# Designing a minibinder against a transposase

The target is a transposase, or possibly one domain of it.

Target sequence: MLVNWTQPKHVFIVCGKTDLRKGIDGLAAVVAENYDLDLFDDSLFLFCGTRNDRFKGLYWDGEGFILLYKRFENGGLRWPRHRNDAVQLSRRQIKLLLEGISPLPVKRVKPASNGHLY

Starting minibinder sequence: GLYPPSRTMNQILEILAEAAKDPYTELEVEKDGNDIDVYVKKGGETVLEVHYQNKNGKYTFEEFKEIVETYYEKAKEIYKERLKQ

Co-folded model of the target and the binder:
Amino acid sequence: MLVNWTQPKHVFIVCGKTDLRKGIDGLAAVVAENYDLDLFDDSLFLFCGTRNDRFKGLYWDGEGFILLYKRFENGGLRWPRHRNDAVQLSRRQIKLLLEGISPLPVKRVKPASNGHLY
Amino acid sequence: GLYPPSRTMNQILEILAEAAKDPYTELEVEKDGNDIDVYVKKGGETVLEVHYQNKNGKYTFEEFKEIVETYYEKAKEIYKERLKQ
Repeated sequence: MLVNWTQPKHVFIVCGKTDLRKGIDGLAAVVAENYDLDLFDDSLFLFCGTRNDRFKGLYWDGEGFILLYKRFENGGLRWPRHRNDAVQLSRRQIKLLLEGISPLPVKRVKPASNGHLY
Repeated sequence: GLYPPSRTMNQILEILAEAAKDPYTELEVEKDGNDIDVYVKKGGETVLEVHYQNKNGKYTFEEFKEIVETYYEKAKEIYKERLKQ
């Protein structure tokens, strides 16, 4: 695991391509300007650029930012490139992403709410 | 002083412990102004970077470096012993 996923309250994947030459302040601006999400709410944001063998993660830990960069030796990421949103990932989806599988292949599950049974 | 580490430090140490599972990696820690950069290299190539914004100077560079290097080397020893078993 690149980050202990049990510690961040939220993990977001920033879909599309992000300029990974950006540092902490640049990536924080991407989040603040484009997604109306709270950078400071114990959240990890994941970014991918044009190359699928690497990503960056931006995390506010209550005292400062951590910027993580990881490059994979083999295989690549299946990053959502046809969307322009930031999506919260479950622990299962994070695991899929890190295994080189698209994190958003999960089919929509019918809501169990409202007492309707199917 | 010694542990328990701050929350920031704990996050960084967990990242480094995962990297330490690969016995062919080496840790480098560098000062970048007020910030601290941690690199994990394999065969001269950087495979992991952690850039820490040392806001409020919670750790001196020397304290930070000692903590992460000590932890990383301990983690490598633990994983090396597991491989023998």

The structures and binding effects described here all come from computed predictions, and none has been measured.

## 1. Positions 18 and 49

This mutant changes the binder's glutamate 18 to aspartate and glutamate 49 to isoleucine. Glu18, in the first helix, rests against the target's Met1 and hydrogen-bonds to its backbone. Glu49, in the third strand, pairs backbones with target Tyr69 and lies against that residue.

The mutant is predicted to bind worse than the starting design, which remains the working design. It has no reliable modelled placement, so its contacts are unknown. Aspartate may be too short to reach Met1, or isoleucine may suit a polar position poorly.

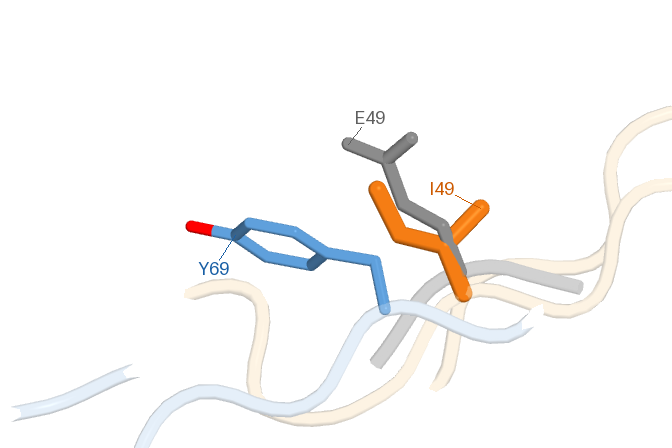
Glutamate 49 to isoleucine beside target Tyr69, with the old side chain in gray, the new one in orange and target residues in blue. Only one of the repeated predictions is pictured each time, with dashes for its possible hydrogen bonds; a bond that most other predictions lack is treated as absent in the text.

## 2. Positions 7 and 53

Binder arginine 7 goes to glutamate and glutamine 53 to threonine. From the first helix, Arg7 forms a salt bridge with target Asp42 and a hydrogen bond with Tyr59. Gln53, in a loop, touches target Ile24 and pairs backbones with Phe65.

Together these are predicted to weaken binding, and both are dropped. The complex is too uncertain to inspect. Placing a negative charge near Asp42 plausibly turns attraction into repulsion, although the shorter residue at 53 may also matter.

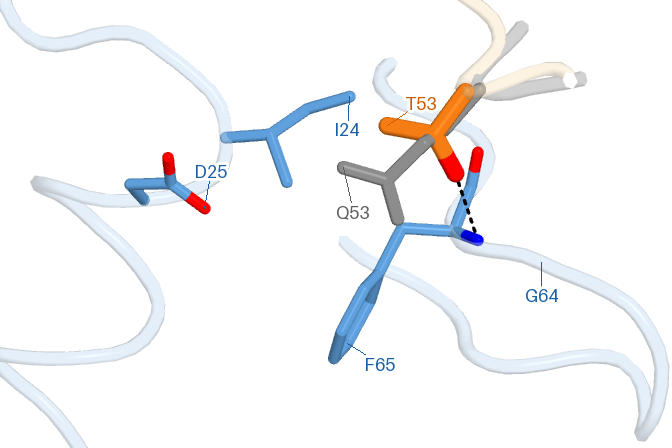
Glutamine 53 to threonine, with target Ile24, Asp25, Gly64 and Phe65.

## 3. Positions 47 and 53

Here the binder's valine 47 becomes asparagine and glutamine 53 becomes leucine. Val47, in the third strand, shares backbone hydrogen bonds with target Arg71, much as Gln53 does with Phe65.

Predicted binding is weaker, so the working design stays. No dependable pose emerges. Backbone bonds need no particular side chain, but asparagine favors strands less than valine does and might loosen the pairing. Leucine's share of the loss is unknown.

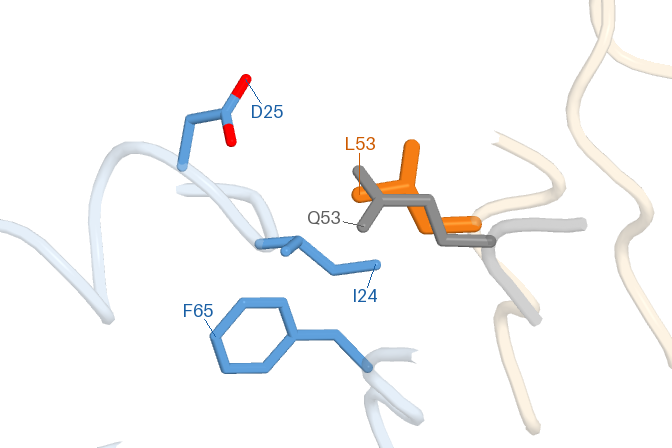
Glutamine 53 to leucine near target Ile24, Asp25 and Phe65.

## 4. Positions 51 and 53

Binder histidine 51 to tryptophan is combined with glutamine 53 to leucine. His51, in the third strand, pairs backbones with target Leu67 and leans against it, close to where Gln53 meets Ile24 and Phe65.

This mutant is predicted to bind more weakly and is set aside. Its position on the target is unresolved. Tryptophan may crowd the paired strands. Every replacement of Gln53 so far also accompanies a loss, which casts suspicion on that position without isolating it.

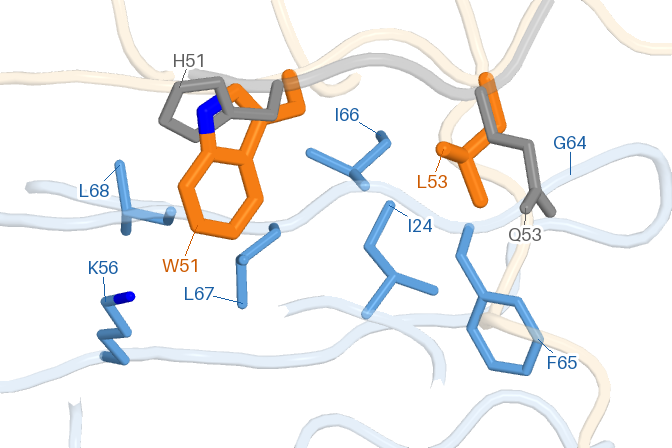
Histidine 51 to tryptophan and glutamine 53 to leucine, overlaid on the earlier design's pose, with target residues including Ile24, Phe65 and Leu67.

## 5. Positions 6 and 14

The binder's serine 6 changes to asparagine and glutamate 14 to leucine. Ser6, in the loop before the first helix, only grazes target Glu63. Glu14, on that helix, touches and hydrogen-bonds to target Asn4.

The pair is predicted to weaken binding and is not kept. There is no trustworthy structure to read, but leucine cannot make side-chain hydrogen bonds, so it may be a poor partner for the target's N-terminal loop.

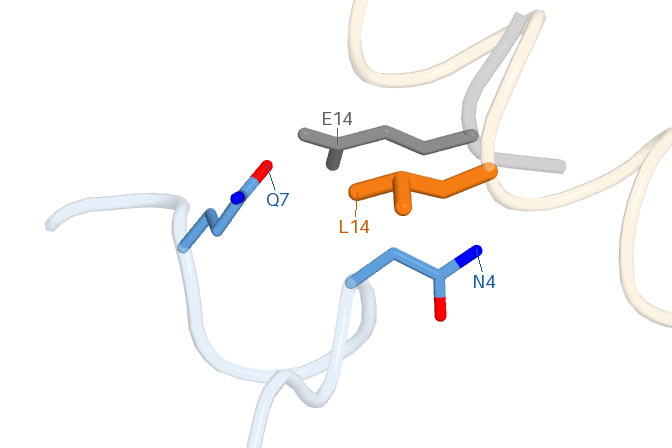
Glutamate 14 to leucine, with target Asn4 and Gln7.

## 6. Positions 50 and 58

This mutant takes binder valine 50 to isoleucine and lysine 58 to arginine. Val50, in the third strand, lightly brushes target Ile66, Leu67 and Leu68. Lys58, in a loop, lies against target Glu63 and forms a salt bridge with it.

It is predicted to bind better and becomes the working design. Ile50 brushes the same residues, Arg58 makes only faint contact with Glu63, and binder Glu14 loses its hold on Asn4. These contacts do not explain the gain.

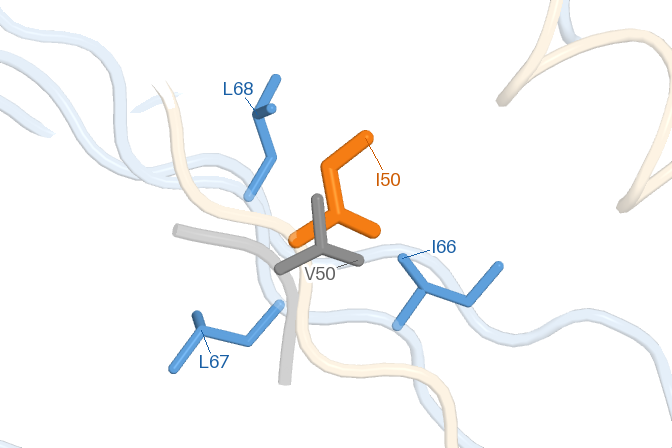
Valine 50 to isoleucine opposite target Ile66, Leu67 and Leu68.

## 7. Positions 14 and 71

Binder glutamate 14 goes to phenylalanine, as does tyrosine 71. Glu14 now rests against target Trp5, while Tyr71, in the second helix, has marginal contact with target Val3.

The mutations are predicted to weaken binding sharply, and both are discarded. The mutant cannot be placed with confidence. As with leucine, a nonpolar side chain at 14 may suit this loop badly, though losing the Tyr71 hydroxyl could also disturb the binder's fold.

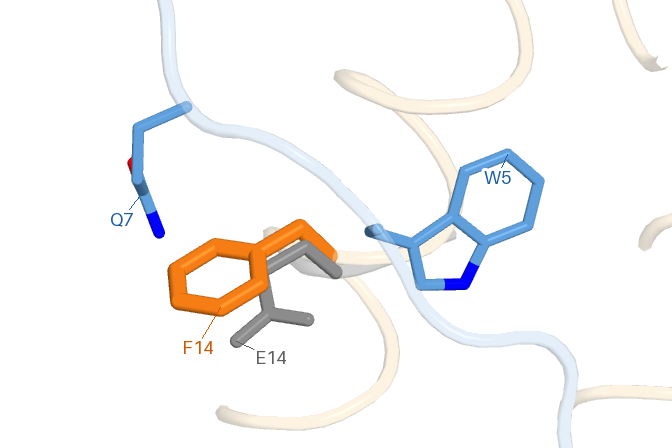
Glutamate 14 to phenylalanine, overlaid on the earlier design's pose, with target Trp5 and Gln7.

## 8. Position 11

The only mutation is binder glutamine 11 to phenylalanine. Gln11, in the first helix, sits against target Tyr59 and hydrogen-bonds to it.

The mutant is predicted to bind much more tightly and takes over as the working design. Phe11 nestles among target Trp5, Gln7, Pro8 and Tyr59. Nearby, binder Arg7 gains a hydrogen bond to target Gln7, and binder Glu14 gains one to Thr6. The ring probably fills a largely nonpolar hollow, burying surface that is worth more than glutamine's hydrogen bond. Here the gain can be assigned to a single mutation.

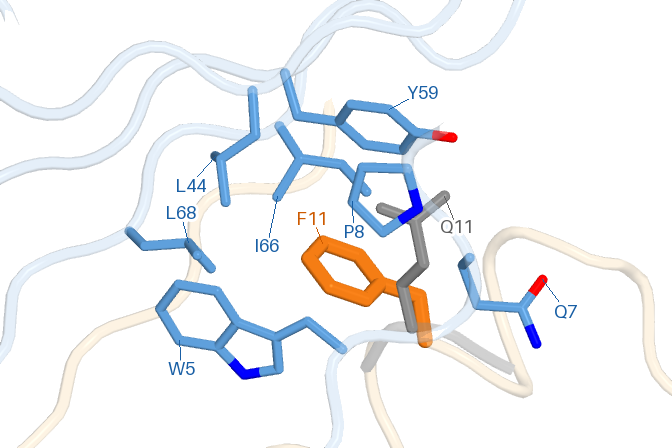
Glutamine 11 to phenylalanine among target Trp5, Gln7, Pro8, Leu44, Tyr59, Ile66 and Leu68.

## 9. Positions 8 and 19

In the binder's first helix, threonine 8 becomes lysine and alanine 19 becomes glutamate. Thr8 hydrogen-bonds to target Asp61 and touches both it and Ile66. Ala19 has no lasting contact with the target.

The combination is predicted to strengthen binding, and both mutations join the working design. Lys8 stretches along target Tyr59, Asp61, Gly64, Phe65 and Ile66, with a backbone hydrogen bond to Asp61. Glu19 forms a salt bridge with target Lys70. Elsewhere, binder Arg7 settles against Asp42 and Asp61 but loses its bond to Gln7, binder Ile15 loses contact with Leu68, and the salt bridge from binder Glu45 to Arg71 disappears.

Lysine likely suits position 8 because its long chain covers nonpolar surface while bringing positive charge to an acidic loop. The new bridge at 19 could contribute as well.

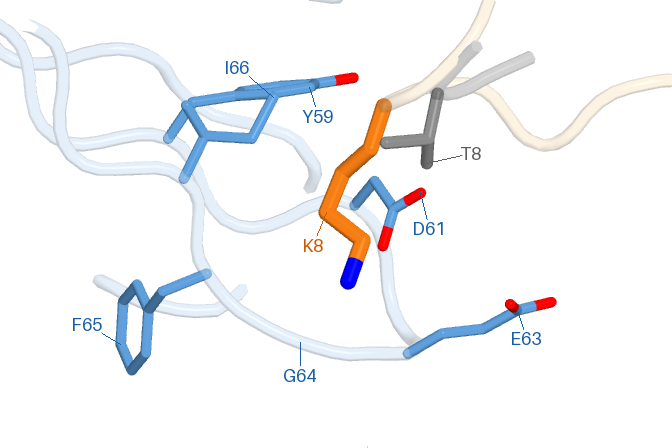
Threonine 8 to lysine, with target Tyr59, Asp61, Glu63, Gly64, Phe65 and Ile66.

## 10. Positions 42 and 48

Binder lysine 42 changes to methionine and leucine 48 to alanine. Lys42, in the second strand, touches target Glu73 and forms a salt bridge with it. Leu48, in the third, lies against target Lys70.

This mutant is predicted to bind far worse, leaving the working design unchanged. No credible pose is available. Methionine cannot form the salt bridge, and alanine removes bulk that may support both the interface and the binder's core, so either could be responsible.

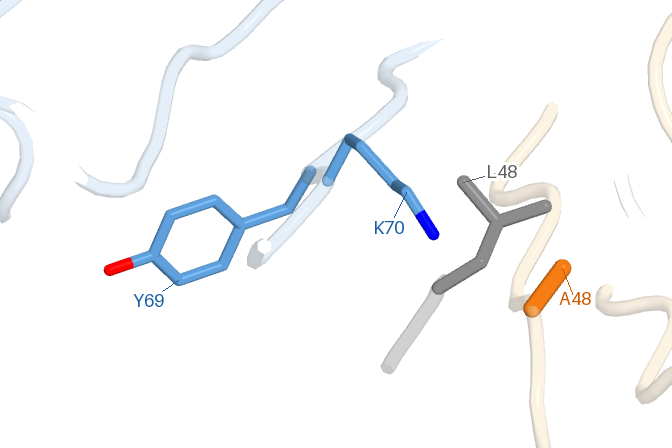
Leucine 48 to alanine, overlaid on the earlier design's pose, with target Tyr69 and Lys70.

## 11. Positions 5 and 7

The binder's proline 5 goes to leucine and arginine 7 to lysine. Pro5, in the opening loop, makes no persistent target contact. Arg7 touches target Asp42 and Asp61, with a salt bridge to the former and a backbone hydrogen bond to the latter.

Binding is predicted to be tighter, and this becomes the working design. Lys7 preserves those interactions and adds a hydrogen bond to the backbone of target Gln7, while Leu5 still has no steady partner. Lysine may fit more neatly while supplying the same charge, but an indirect effect of removing proline cannot be excluded.

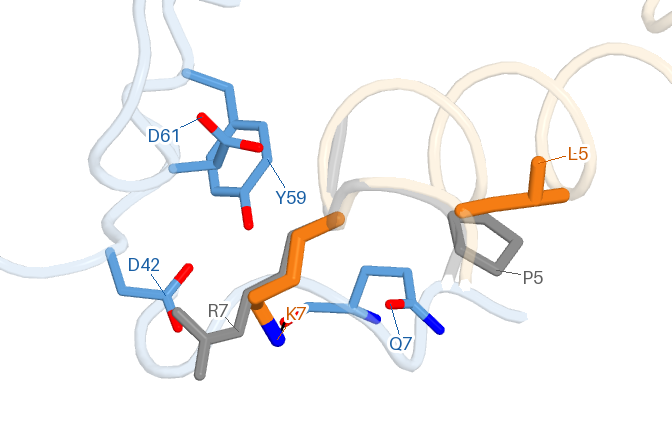
Arginine 7 to lysine and proline 5 to leucine, with target Gln7, Asp42, Tyr59 and Asp61.

## 12. Position 10

Binder asparagine 10 alone changes to lysine. Asn10, in the first helix, rests against target Gln7.

Predicted binding is about the same, so the mutation is not adopted. Lys10 touches the same glutamine, and its charge apparently finds no partner.

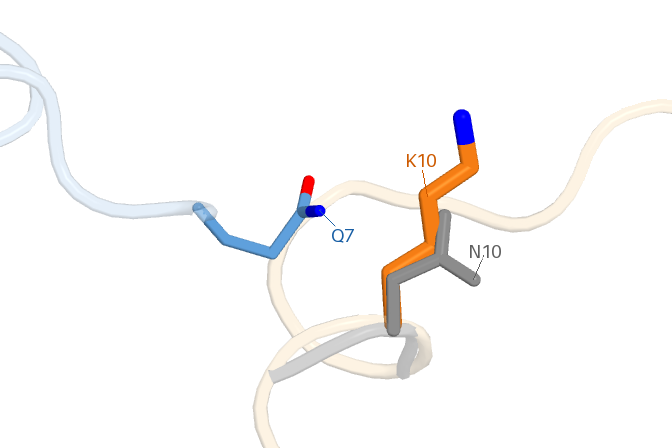
Asparagine 10 to lysine beside target Gln7.

## 13. Positions 10 and 43

Binder asparagine 10 to lysine returns, alongside glycine 43 to aspartate. Asn10 touches target Gln7, whereas Gly43 sits in a loop with no regular target contact.

The mutant is predicted to bind about as well as the working design, which is retained. Lys10 stays against Gln7, and Asp43 engages nothing consistently. The salt bridge between binder Glu49 and target Arg71 is lost, suggesting that it contributes little.

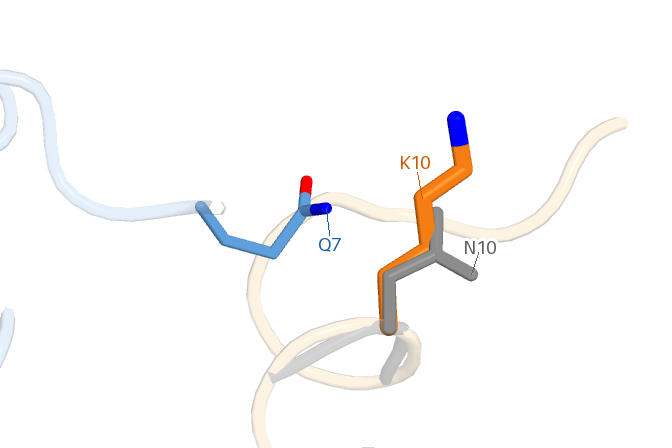
Asparagine 10 to lysine in this double mutant, with target Gln7.

## 14. Positions 10 and 45

Binder asparagine 10, next to target Gln7, again becomes lysine, and glutamate 45 also goes to lysine. Glu45, in the third strand, no longer has a stable target contact.

Predicted binding is essentially unchanged, and neither mutation is kept. Lys10 touches Gln7 and Lys45 remains free, which probably explains why reversing that charge is tolerated.

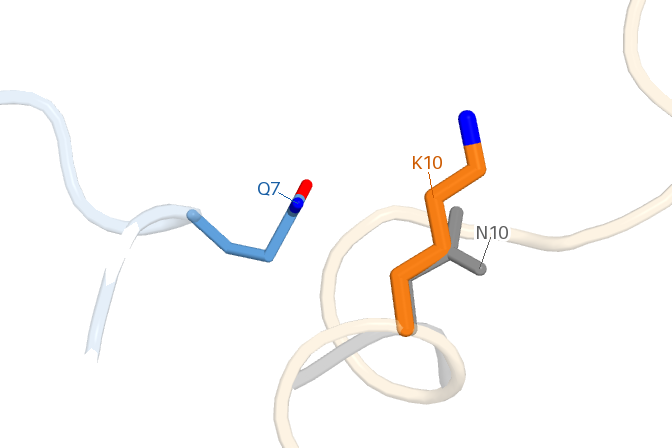
Asparagine 10 to lysine, shown next to target Gln7.

## 15. Positions 70 and 82

In the binder's second helix, threonine 70 and arginine 82 both change to lysine. Neither original residue has sustained contact with the target.

The pair is predicted to make little difference to binding and is left out. Both lysines likewise lack a steady partner, as fits positions outside the interface. Binder Glu49 loses its packing with target Tyr69 and its bridge to Arg71 at no evident cost.

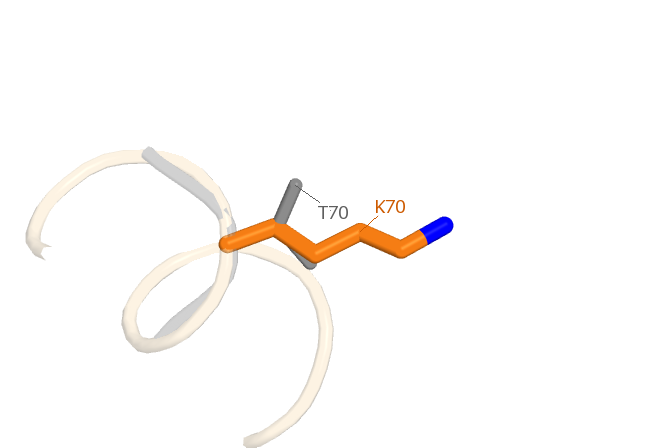
Threonine 70 to lysine, with no target residue near enough to draw.

## 16. Positions 10 and 70

This mutant combines binder asparagine 10 to lysine with threonine 70 to lysine. Of the original residues, only Asn10 reliably meets the target, at Gln7.

Binding is predicted to stay about level, and the working design stands. Lys10 keeps that contact, Lys70 of the binder gains none, and binder Glu14 stops resting against Gln7. The added charges again seem to have nothing to pair with.

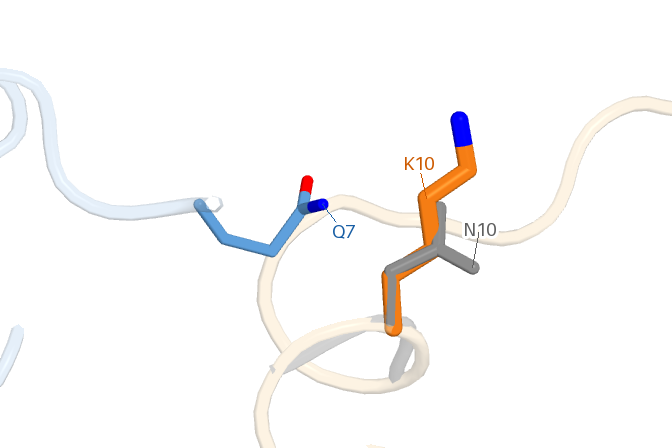
Asparagine 10 to lysine, with target Gln7 alongside.

## 17. Positions 8 and 15

Binder lysine 8 becomes histidine and isoleucine 15 becomes methionine. Lys8 spans target Tyr59, Asp61 and Gly64 through Ile66. Ile15, further along the helix, just skims target Trp5 and Leu68.

The mutant is predicted to bind worse and is not carried forward. Met15 sits more firmly against Trp5 and Leu68, but His8 keeps only Asp61, which it touches and hydrogen-bonds to. Binder Lys7 loses its packing with Asp42 and Asp61, and Phe11 loses Trp5. Histidine may lack lysine's reach and charge, or methionine may displace the neighboring ring.

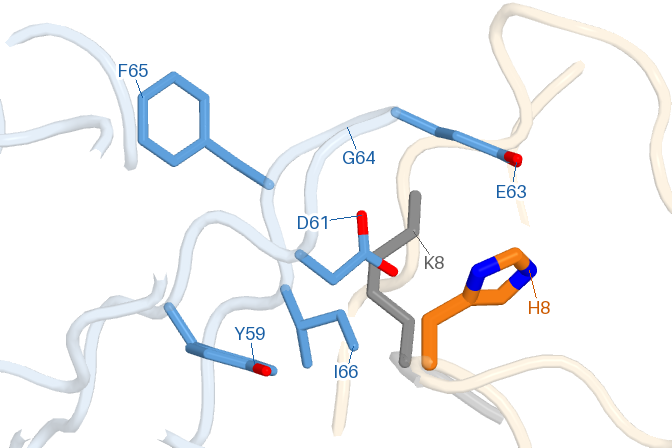
Lysine 8 to histidine, with target Tyr59, Asp61, Glu63, Gly64, Phe65 and Ile66.

## 18. Positions 6 and 8

The binder's serine 6 goes to threonine and lysine 8 to methionine. Ser6 lightly touches target Asp61 and Glu63, while Lys8 covers the surface from Tyr59 to Ile66.

These mutations are predicted to weaken binding and are dropped. Thr6 has no steady contact. Met8 retains the backbone bond to Asp61 and touches Asp61 and Ile66, but gives up Tyr59, Gly64 and Phe65. Binder Lys7 also loses packing with Asp61. Since methionine is long but neutral, charge may matter at 8 as well as reach, although Thr6 could share the blame.

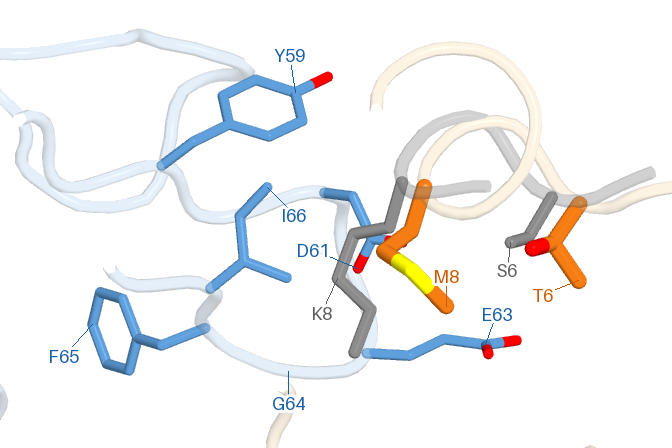
Lysine 8 to methionine and serine 6 to threonine, with target residues including Tyr59, Asp61, Glu63 and Ile66.

## The final design and what the target favors

The best design is mutant 11, which is predicted to bind far better than the start and has a confidently modelled interface. It carries Leu5, Lys7, Lys8, Phe11, Glu19, Ile50 and Arg58.

Final sequence: GLYPLSKKMNFILEILAEEAKDPYTELEVEKDGNDIDVYVKKGGETVLEIHYQNKNGRYTFEEFKEIVETYYEKAKEIYKERLKQ

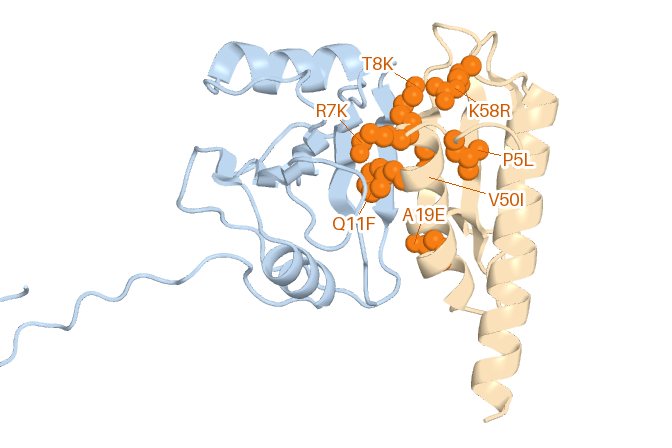
The final complex, with the target in pale blue, the binder in pale orange and side chains that differ from the start as orange spheres.

The predictions most clearly favor an aromatic ring at binder position 11, where phenylalanine ultimately contacts target Trp5, Gln7, Pro8, Leu44, Tyr59, Ile66 and Leu68. Beside it, they favor long, positive side chains at 7 and 8, facing target Asp42 and Asp61. Position 14 appears to need a polar side chain, with glutamate hydrogen-bonding to target Thr6 and Gln7.

The other anchor is backbone pairing of binder residues 47, 49, 51 and 53 with target Arg71, Tyr69, Leu67 and Phe65. The predictions favor preserving this edge, including Leu48 and Gln53. Salt bridges flank it, from binder Glu19, Lys42 and Arg58 to target Lys70, Glu73 and Glu63, respectively.

They argue against an acid at binder position 7, histidine or methionine at 8, nonpolar residues at 14, and stripping charge from 42 or bulk from 48, though each of these warnings rests on paired mutations. The substitutions tried at binder positions 10, 43, 45, 70 and 82 offer no predicted gain.